# Antibody side chains against a Weissella acylphosphatase

This site on Weissella acylphosphatase asked a binder to accommodate positive charges, an exposed tryptophan and a glycine-rich loop offering mostly backbone. The binder was an antibody Fv, with VH and VL each numbered sequentially. All structures and binding outcomes here were computed, not measured.

Target: MQQAVRMNVFGRVQGVGFRWAARQLAERLNIKGYVVNKDDGSVLIEAQGEQADLRKFMAQVEIGPSNGTKVHHVMISSLEVNPEHTVFKIY

Starting design: VH: QVQLKESGPDLVQPSQTLSLTCTVSGFSLTSYNVHWVRQPPGKGLEWVGTLFYDGDTDYNSALKSRLSISRDTSKNQVFLKLSSLETEDTAMYYCTREPDPDDDYYAMAYWGQGTSVTVSS VL: DIQMTQTTSSLSASLGDRVTFSCRASQDIEGYLNWYQQKPDGTVKLLIFYANNLQSGVPSRFSGSGSGTDYSLTIANLEQEDFATYFCQQHYSKSWTFGSGTKLEIK

Modelled complex:
Amino acid sequence: MQQAVRMNVFGRVQGVGFRWAARQLAERLNIKGYVVNKDDGSVLIEAQGEQADLRKFMAQVEIGPSNGTKVHHVMISSLEVNPEHTVFKIY
Amino acid sequence: QVQLKESGPDLVQPSQTLSLTCTVSGFSLTSYNVHWVRQPPGKGLEWVGTLFYDGDTDYNSALKSRLSISRDTSKNQVFLKLSSLETEDTAMYYCTREPDPDDDYYAMAYWGQGTSVTVSS
Amino acid sequence: DIQMTQTTSSLSASLGDRVTFSCRASQDIEGYLNWYQQKPDGTVKLLIFYANNLQSGVPSRFSGSGSGTDYSLTIANLEQEDFATYFCQQHYSKSWTFGSGTKLEIK
């Protein structure tokens, strides 16, 4: 069953390879969507995939997908699946 | 332009504390991480530790008990202190910086020229 | 700690040759691998990040490949400035480690 979420990730999350690591993780888990740095220092992710794979993706992001990352807080909300997401992009 | 320059004593004695300074220019220490790497004569590179832009640190586990990395952001300086020196701490010491944030990868993209330290009685 | 093994300590090659450097990690590092060049005067440059991405300003004759535990750096059409020592480095774990390096010497 396909699901989609928005994640707002706060902490030491920019300038530590986070977006690249998130894409590597998404590709391994067949997650589609995108990741982008926000002006307030946070990272925004919109991610969609199979329910079990999406749960793994969210859990790894909360731990920190790269070794220099320190995640303090993640806000997660549900999204409608967007069939136009065919890859996971870095913006 | 981004620059890093290491400075400190070139000769120190065993059991003393090594104190090195990395003076940076062209960027803020509150925006970028700085890494220390060393190379013993005729040997390979060894990561010593990282000072993150939030002031947190990670240390090589083999050195952690003797190592302290700190900064003075107003002076654009990063400090390395290594206590209880041994002759095996003889090395070229480098400070390095990560790439620009927009590049979104994690590597040592900018390197200082290094400073030579000999630990000998 | 993750051990990085470069079993070949030196290679000899001629100008114009193609050479390949090998690097093996003690566990899967998921492509979290960089390559560095160290010149004889001690200066160090980043060449490749995340296994196969060319750093800005590095000539296109350099390329990286590999996945899992096995990684390679290739230099096509060797030039005089390429005779240096090459190190791989993993950044998968919090304790970064380097391979021992492979020195490229002129034949």

Initially, VH faced target Arg12, Lys70 and the stretch from Gln14 to Trp20, while VL met target Trp20, Arg28 and Asn67.

## Candidate 1

VH glutamate 98, which grazed target Gly15, went to aspartate, and VL tyrosine 50, resting on target Trp20, to phenylalanine. Predicted binding stayed about level, and neither replacement was kept.

VH Asp98 remained marginal, while VL Phe50 also reached target Ala21 and Gln24. The tyrosine hydroxyl seemed dispensable.

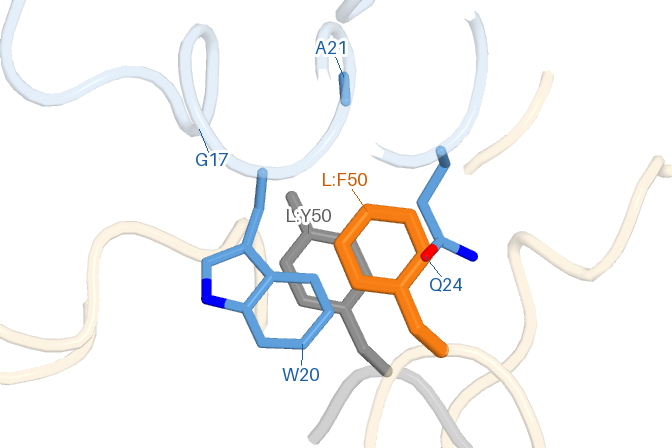
VL tyrosine 50 to phenylalanine near target Trp20, Ala21 and Gln24, with the old side chain gray, the new orange and the target blue. The close-ups each come from a single predicted structure, whose polar contacts are dashed; the description keeps to bonds found in a majority of the models.

## Candidate 2

VH phenylalanine 52, lying against target Arg12 and Gly68, went to tryptophan. VH aspartate 102 went to glycine and VL lysine 94 to glutamine; they had brushed target Arg19 and Asn67, respectively. For this combination, predicted binding was far lower.

No reliable complex emerged. Crowding by tryptophan or a loosened CDR-H3 were possible but unresolved causes.

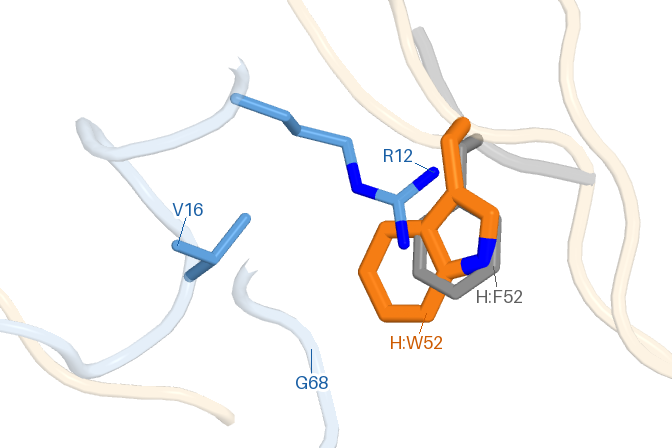
VH phenylalanine 52 to tryptophan near target Arg12, Val16 and Gly68.

## Candidate 3

VH tyrosine 53, which lay on target Arg12 and hydrogen-bonded to the Gln14 backbone, went to arginine. VH tyrosine 105, skimming target Gly17, went to histidine. When these entered the running best, predicted binding declined.

VH His105 reached target Trp20, but VH Arg53 only leaned on target Gln14. Losing the ring and hydrogen bond probably hurt.

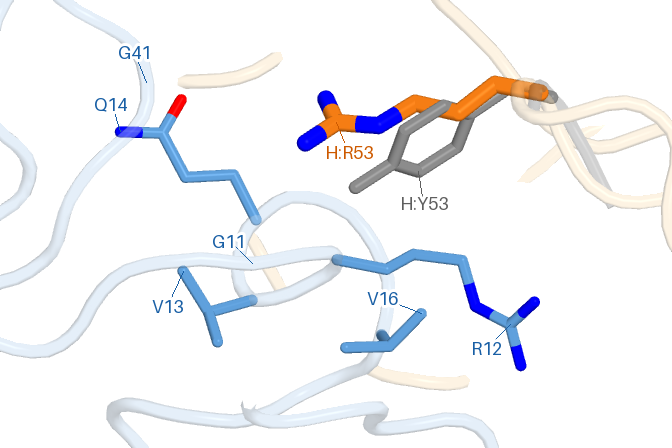
VH tyrosine 53 to arginine near target Arg12 and Gln14.

## Candidate 4

VL tyrosine 92 went to aspartate and VL tryptophan 96 to arginine; both had only brushed target Asn67. Predicted binding fell sharply.

VL Asp92 made a backbone hydrogen bond to target Asn67, and VL Arg96 grazed target Gly68. These contacts did not explain the fall; the tryptophan may have supported VH–VL packing.

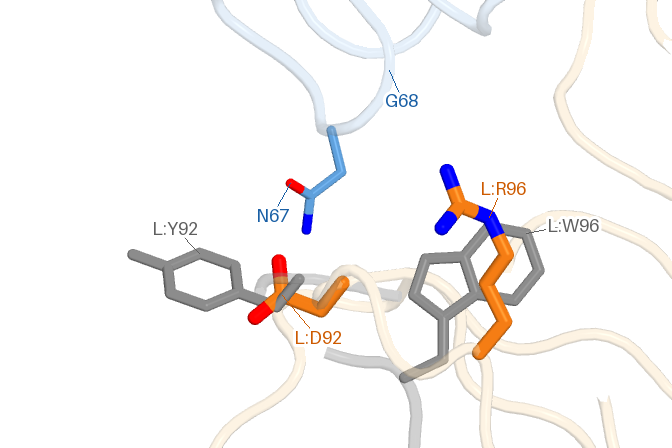
VL tyrosine 92 to aspartate and tryptophan 96 to arginine near target Asn67 and Gly68.

## Candidate 5

VH tyrosine 53, the partner of target Arg12 and Gln14, went to aspartate, and VH tyrosine 105, near target Gly17, to threonine. For this pair, modelled binding was lower.

VH Asp53 formed no salt bridge and hardly met target Arg12, while VH Thr105 grazed target Trp20. Neither charge had apparently substituted for VH Tyr53, although VH 105 changed both times.

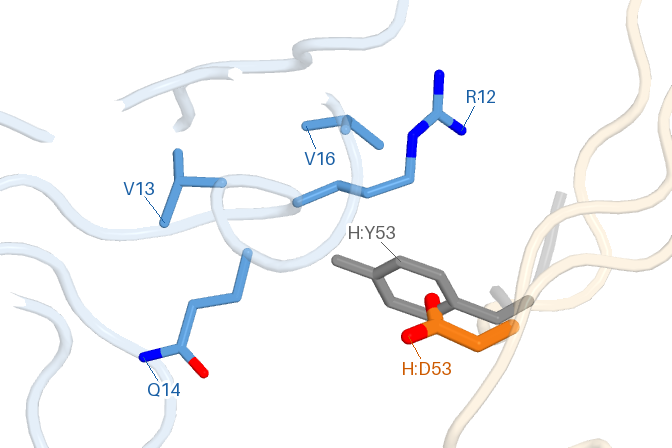
VH tyrosine 53 to aspartate near target Arg12 and Gln14.

## Candidate 6

VH aspartate 104, which salt-bridged target Arg19 and hydrogen-bonded to the Arg19 and Trp20 backbone, went to serine. VH aspartate 102, grazing target Arg19, went to threonine, and VL tyrosine 32, grazing target Ala21, Gln24 and Pro65, to arginine. With these introduced, predicted binding weakened.

VH Ser104 held no lasting contact, and VH Thr102 merely skimmed the target loop. A hydrogen bond from VL Arg32 to target Gln24 apparently could not offset the missing carboxylate.

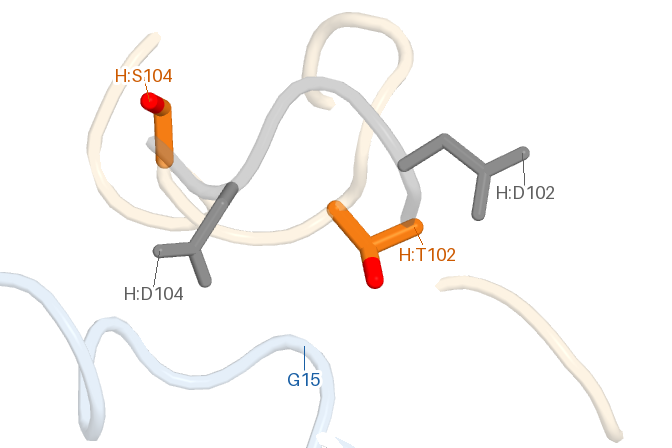
VH aspartate 104 to serine and aspartate 102 to threonine near target Gly15, with the old binder overlaid on the new pose.

## Candidate 7

VL tyrosine 32, lightly touching target Ala21, Gln24 and Pro65, went to phenylalanine. VL tyrosine 50, on target Trp20, went to tryptophan, and VL tyrosine 92, beside target Asn67, to lysine. Predicted binding went up, and this became the running best.

VL Phe32 settled against target Ala21 and Ser66, VL Trp50 covered target Trp20, Ala21 and Gln24, and the VL Lys92 backbone hydrogen-bonded to target Asn67. Fuller aromatic coverage of the helix plausibly helped, though no replacement was isolated.

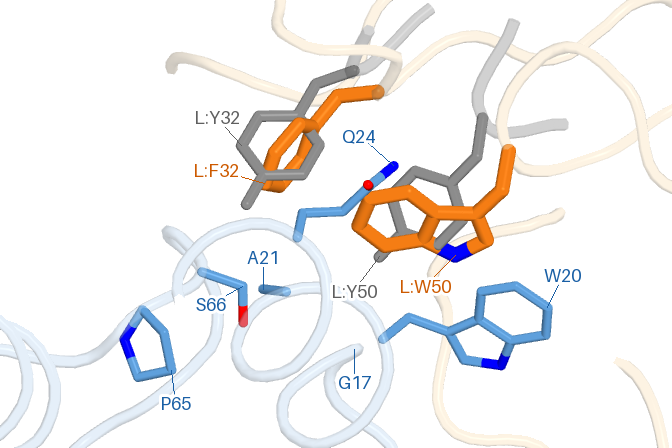
VL tyrosine 50 to tryptophan and tyrosine 32 to phenylalanine near target Trp20, Ala21, Gln24 and Ser66.

## Candidate 8

VH tyrosine 53, on target Arg12 and Gln14, went to arginine. VH aspartate 104, now hydrogen-bonded to the backbone of target Gly15, Val16, Gly17 and Arg19 besides its salt bridge, went to glutamine. For these replacements, predicted binding was much lower.

The binder shifted. VH Arg53 kept the hydrogen bond to target Gln14, but VH Gln104 lost steady contact. A neutral amide probably suited this cradle of backbone NH groups poorly.

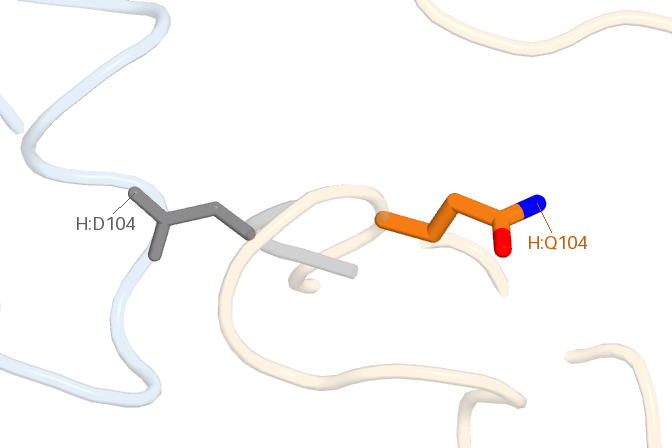
VH aspartate 104 to glutamine, with the old binder overlaid on the new pose and no target residue within drawing range.

## Candidate 9

VH aspartate 104, nestled in the target loop, went to tyrosine, and VL glutamate 30, salt-bridged to target Arg28, to serine. When both were introduced, predicted binding dropped steeply.

No trustworthy pose was found. Both salt-bridging acids were gone, and the ring was probably too bulky for the loop.

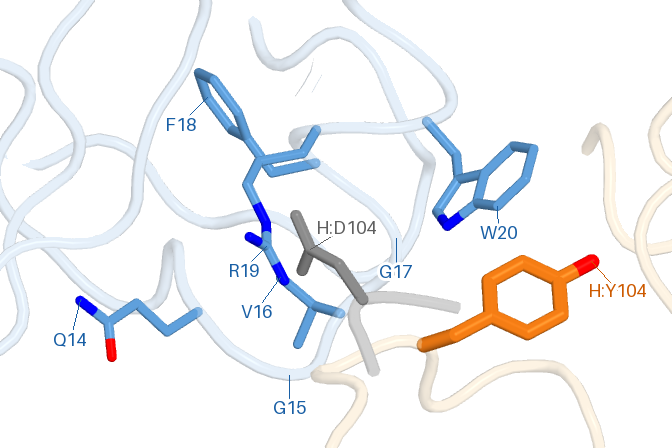
VH aspartate 104 to tyrosine near target Gln14 through Trp20, overlaid on the earlier pose.

## Candidate 10

VH aspartate 54, salt-bridged to target Arg12, went to threonine. VL lysine 92, whose backbone bonded to target Asn67, went to arginine. Predicted binding went down.

VH Thr54 still touched target Arg12 without pairing its charge, and VL Arg92 only brushed target Asn67. Either lost polar bond could have mattered.

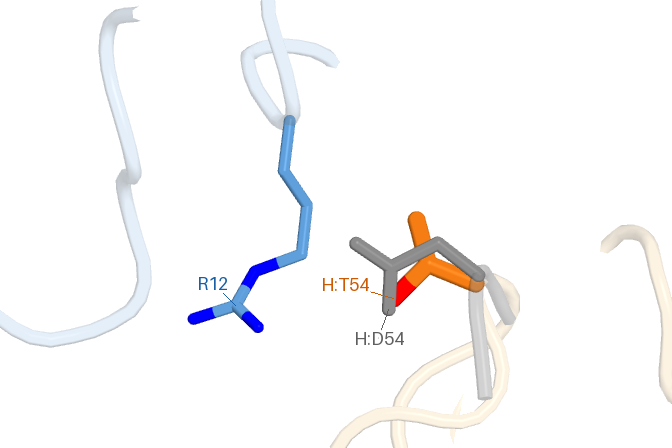
VH aspartate 54 to threonine near target Arg12.

## Candidate 11

VH glutamate 98, at the fringe of target Gly15, went to aspartate. VH aspartate 102, whose backbone hydrogen-bonded to target Arg19, went to asparagine. For this pair, predicted binding was higher, and both were carried forward.

Their own contacts were unchanged, but VH Asp104 gained a hydrogen bond to target Asn37 while losing one to the Arg19 backbone. Removing a nearby negative charge may have helped it settle, though the contacts left the cause uncertain.

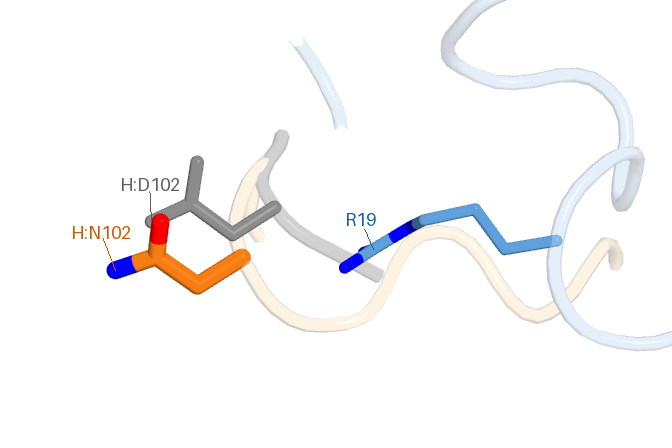
VH aspartate 102 to asparagine near target Arg19.

## Candidate 12

VH aspartate 104, engaging target Gly15, Gly17, Arg19 and Asn37, went to glutamate. VL lysine 92, now just brushing target Asn67, went to arginine. With these in the running best, modelled binding declined.

VH Glu104 retained the salt bridge and the bond to target Asn37, but its backbone partners became target Phe18 and Arg19. VL Arg92 stayed peripheral. The longer acid may have fitted less well, although VL Arg92 had also accompanied the decline in candidate 10.

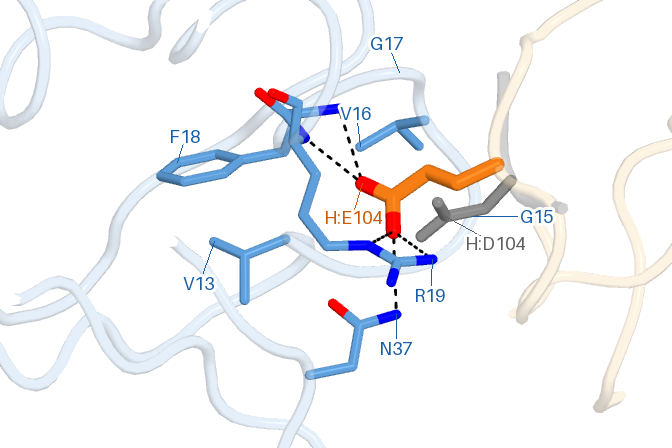
VH aspartate 104 to glutamate near target Gly15, Phe18, Arg19 and Asn37.

## Candidate 13

VH phenylalanine 52, against target Arg12, Val16 and Gly68, went to isoleucine. VH aspartate 54, paired with target Arg12, went to leucine, as did VL glycine 31, near target Gln24. Predicted binding fell.

VL Leu31 met target Gln24, but VH Ile52 reached only target Arg12 and VH Leu54 lost contact. A new salt bridge from VH Asp58 to that arginine apparently did not compensate.

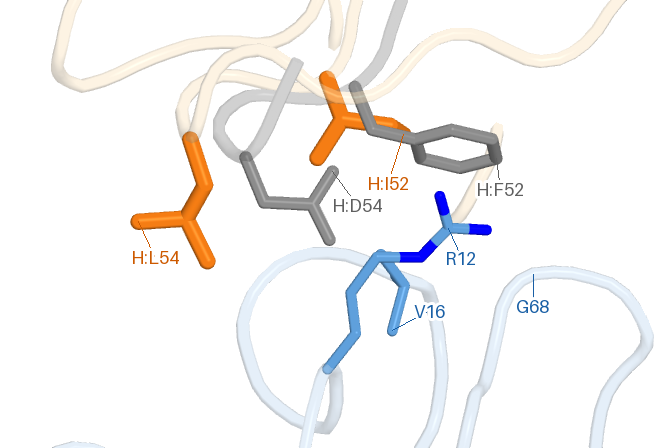
VH phenylalanine 52 to isoleucine and aspartate 54 to leucine near target Arg12, Val16 and Gly68.

## Candidate 14

VH tyrosine 106, lying across target Val16, Gly17 and Gly68, went to aspartate. VL tryptophan 50, over target Trp20, Ala21 and Gln24, went to tyrosine. For this combination, predicted binding was far lower.

VH Asp106 scarcely reached the target, and VL Tyr50 lost target Ala21. Since earlier designs had accommodated VL Tyr50, stripping the ring from VH 106 seemed the larger cost.

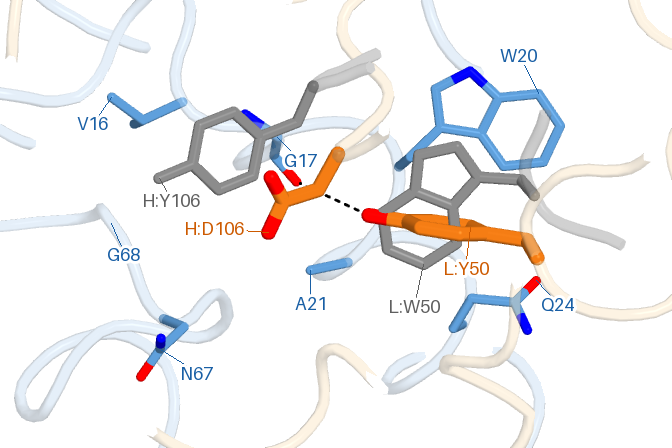
VL tryptophan 50 to tyrosine and VH tyrosine 106 to aspartate near target Val16, Gly17, Trp20, Ala21 and Gly68.

## Candidate 15

VH aspartate 54, salt-bridged to target Arg12, went to tryptophan, and VL tryptophan 50, on the target helix, to tyrosine. When these were introduced, predicted binding declined greatly.

No dependable complex remained to inspect. Bulk replacing charge at VH 54 was a plausible cause, though VL Tyr50 may have contributed.

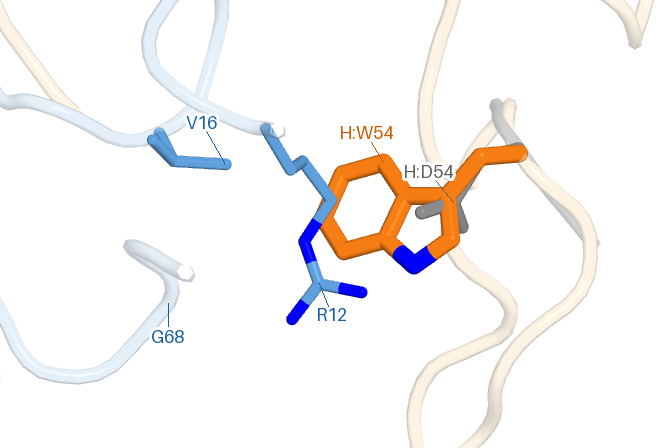
VH aspartate 54 to tryptophan near target Arg12, Val16 and Gly68, overlaid on the earlier pose.

## Candidate 16

VH tyrosine 32, without stable target contact, went to valine. VL glutamate 30, salt-bridged to target Arg28 and backbone-bonded to target Gln24, went to tyrosine. Predicted binding rose, and both were kept.

VL Tyr30 lay against target Gln24 and Arg28, suggesting that a ring could replace this salt bridge. VH Val32 stayed out of contact, though an indirect contribution remained possible.

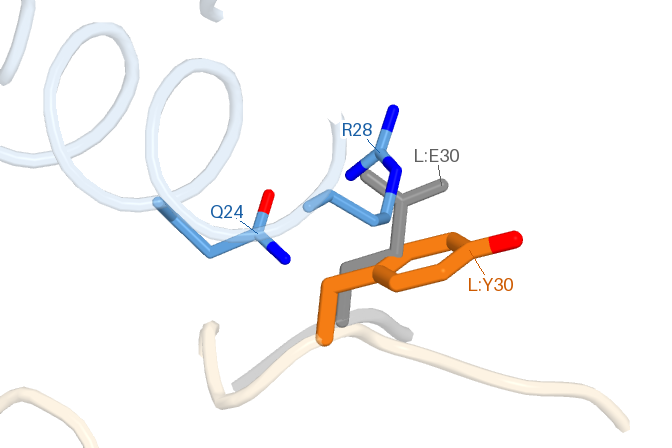
VL glutamate 30 to tyrosine near target Gln24 and Arg28.

## What the predictions favored

Candidate 16 was the best overall, with a confidently modelled interface and far better predicted binding than the start. It carried VH Val32, Asp98 and Asn102, and VL Tyr30, Phe32, Trp50 and Lys92.

Final design: VH: QVQLKESGPDLVQPSQTLSLTCTVSGFSLTSVNVHWVRQPPGKGLEWVGTLFYDGDTDYNSALKSRLSISRDTSKNQVFLKLSSLETEDTAMYYCTRDPDPNDDYYAMAYWGQGTSVTVSS VL: DIQMTQTTSSLSASLGDRVTFSCRASQDIYGFLNWYQQKPDGTVKLLIFWANNLQSGVPSRFSGSGSGTDYSLTIANLEQEDFATYFCQQHKSKSWTFGSGTKLEIK

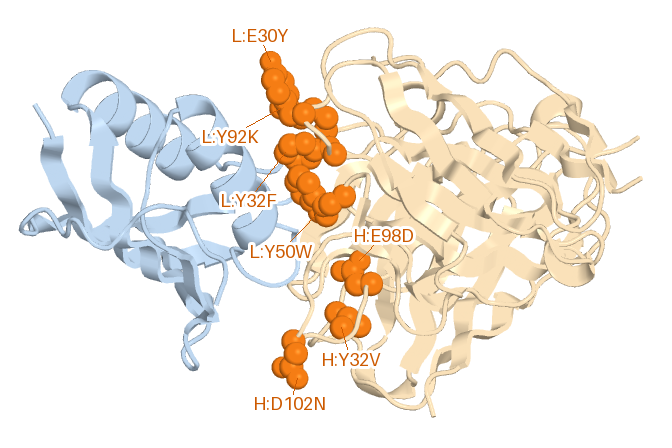
The final complex, with the target pale blue, the binder pale orange and changed side chains as orange spheres.

The predictions favored a short acid at VH 104, seated in the target's glycine-rich loop beside Arg19, and acids at VH 54 and the unvaried VH 56 facing target Arg12 and Lys70. Around them, VH Phe52, Tyr53 and Tyr106 supplied flat rings against the target loops. On the target helix from Trp20 to Arg28, aromatics at VL 30, 32 and 50 were favored.

Replacements always came in groups, so individual preferences remained inferences. The predictions argued against neutralizing or enlarging VH 54 or 104, exchanging the CDR-H2 rings or VH Tyr106 for non-aromatic residues, and, more tentatively, placing tryptophan at VH 52 or arginine at VL 92 or 96.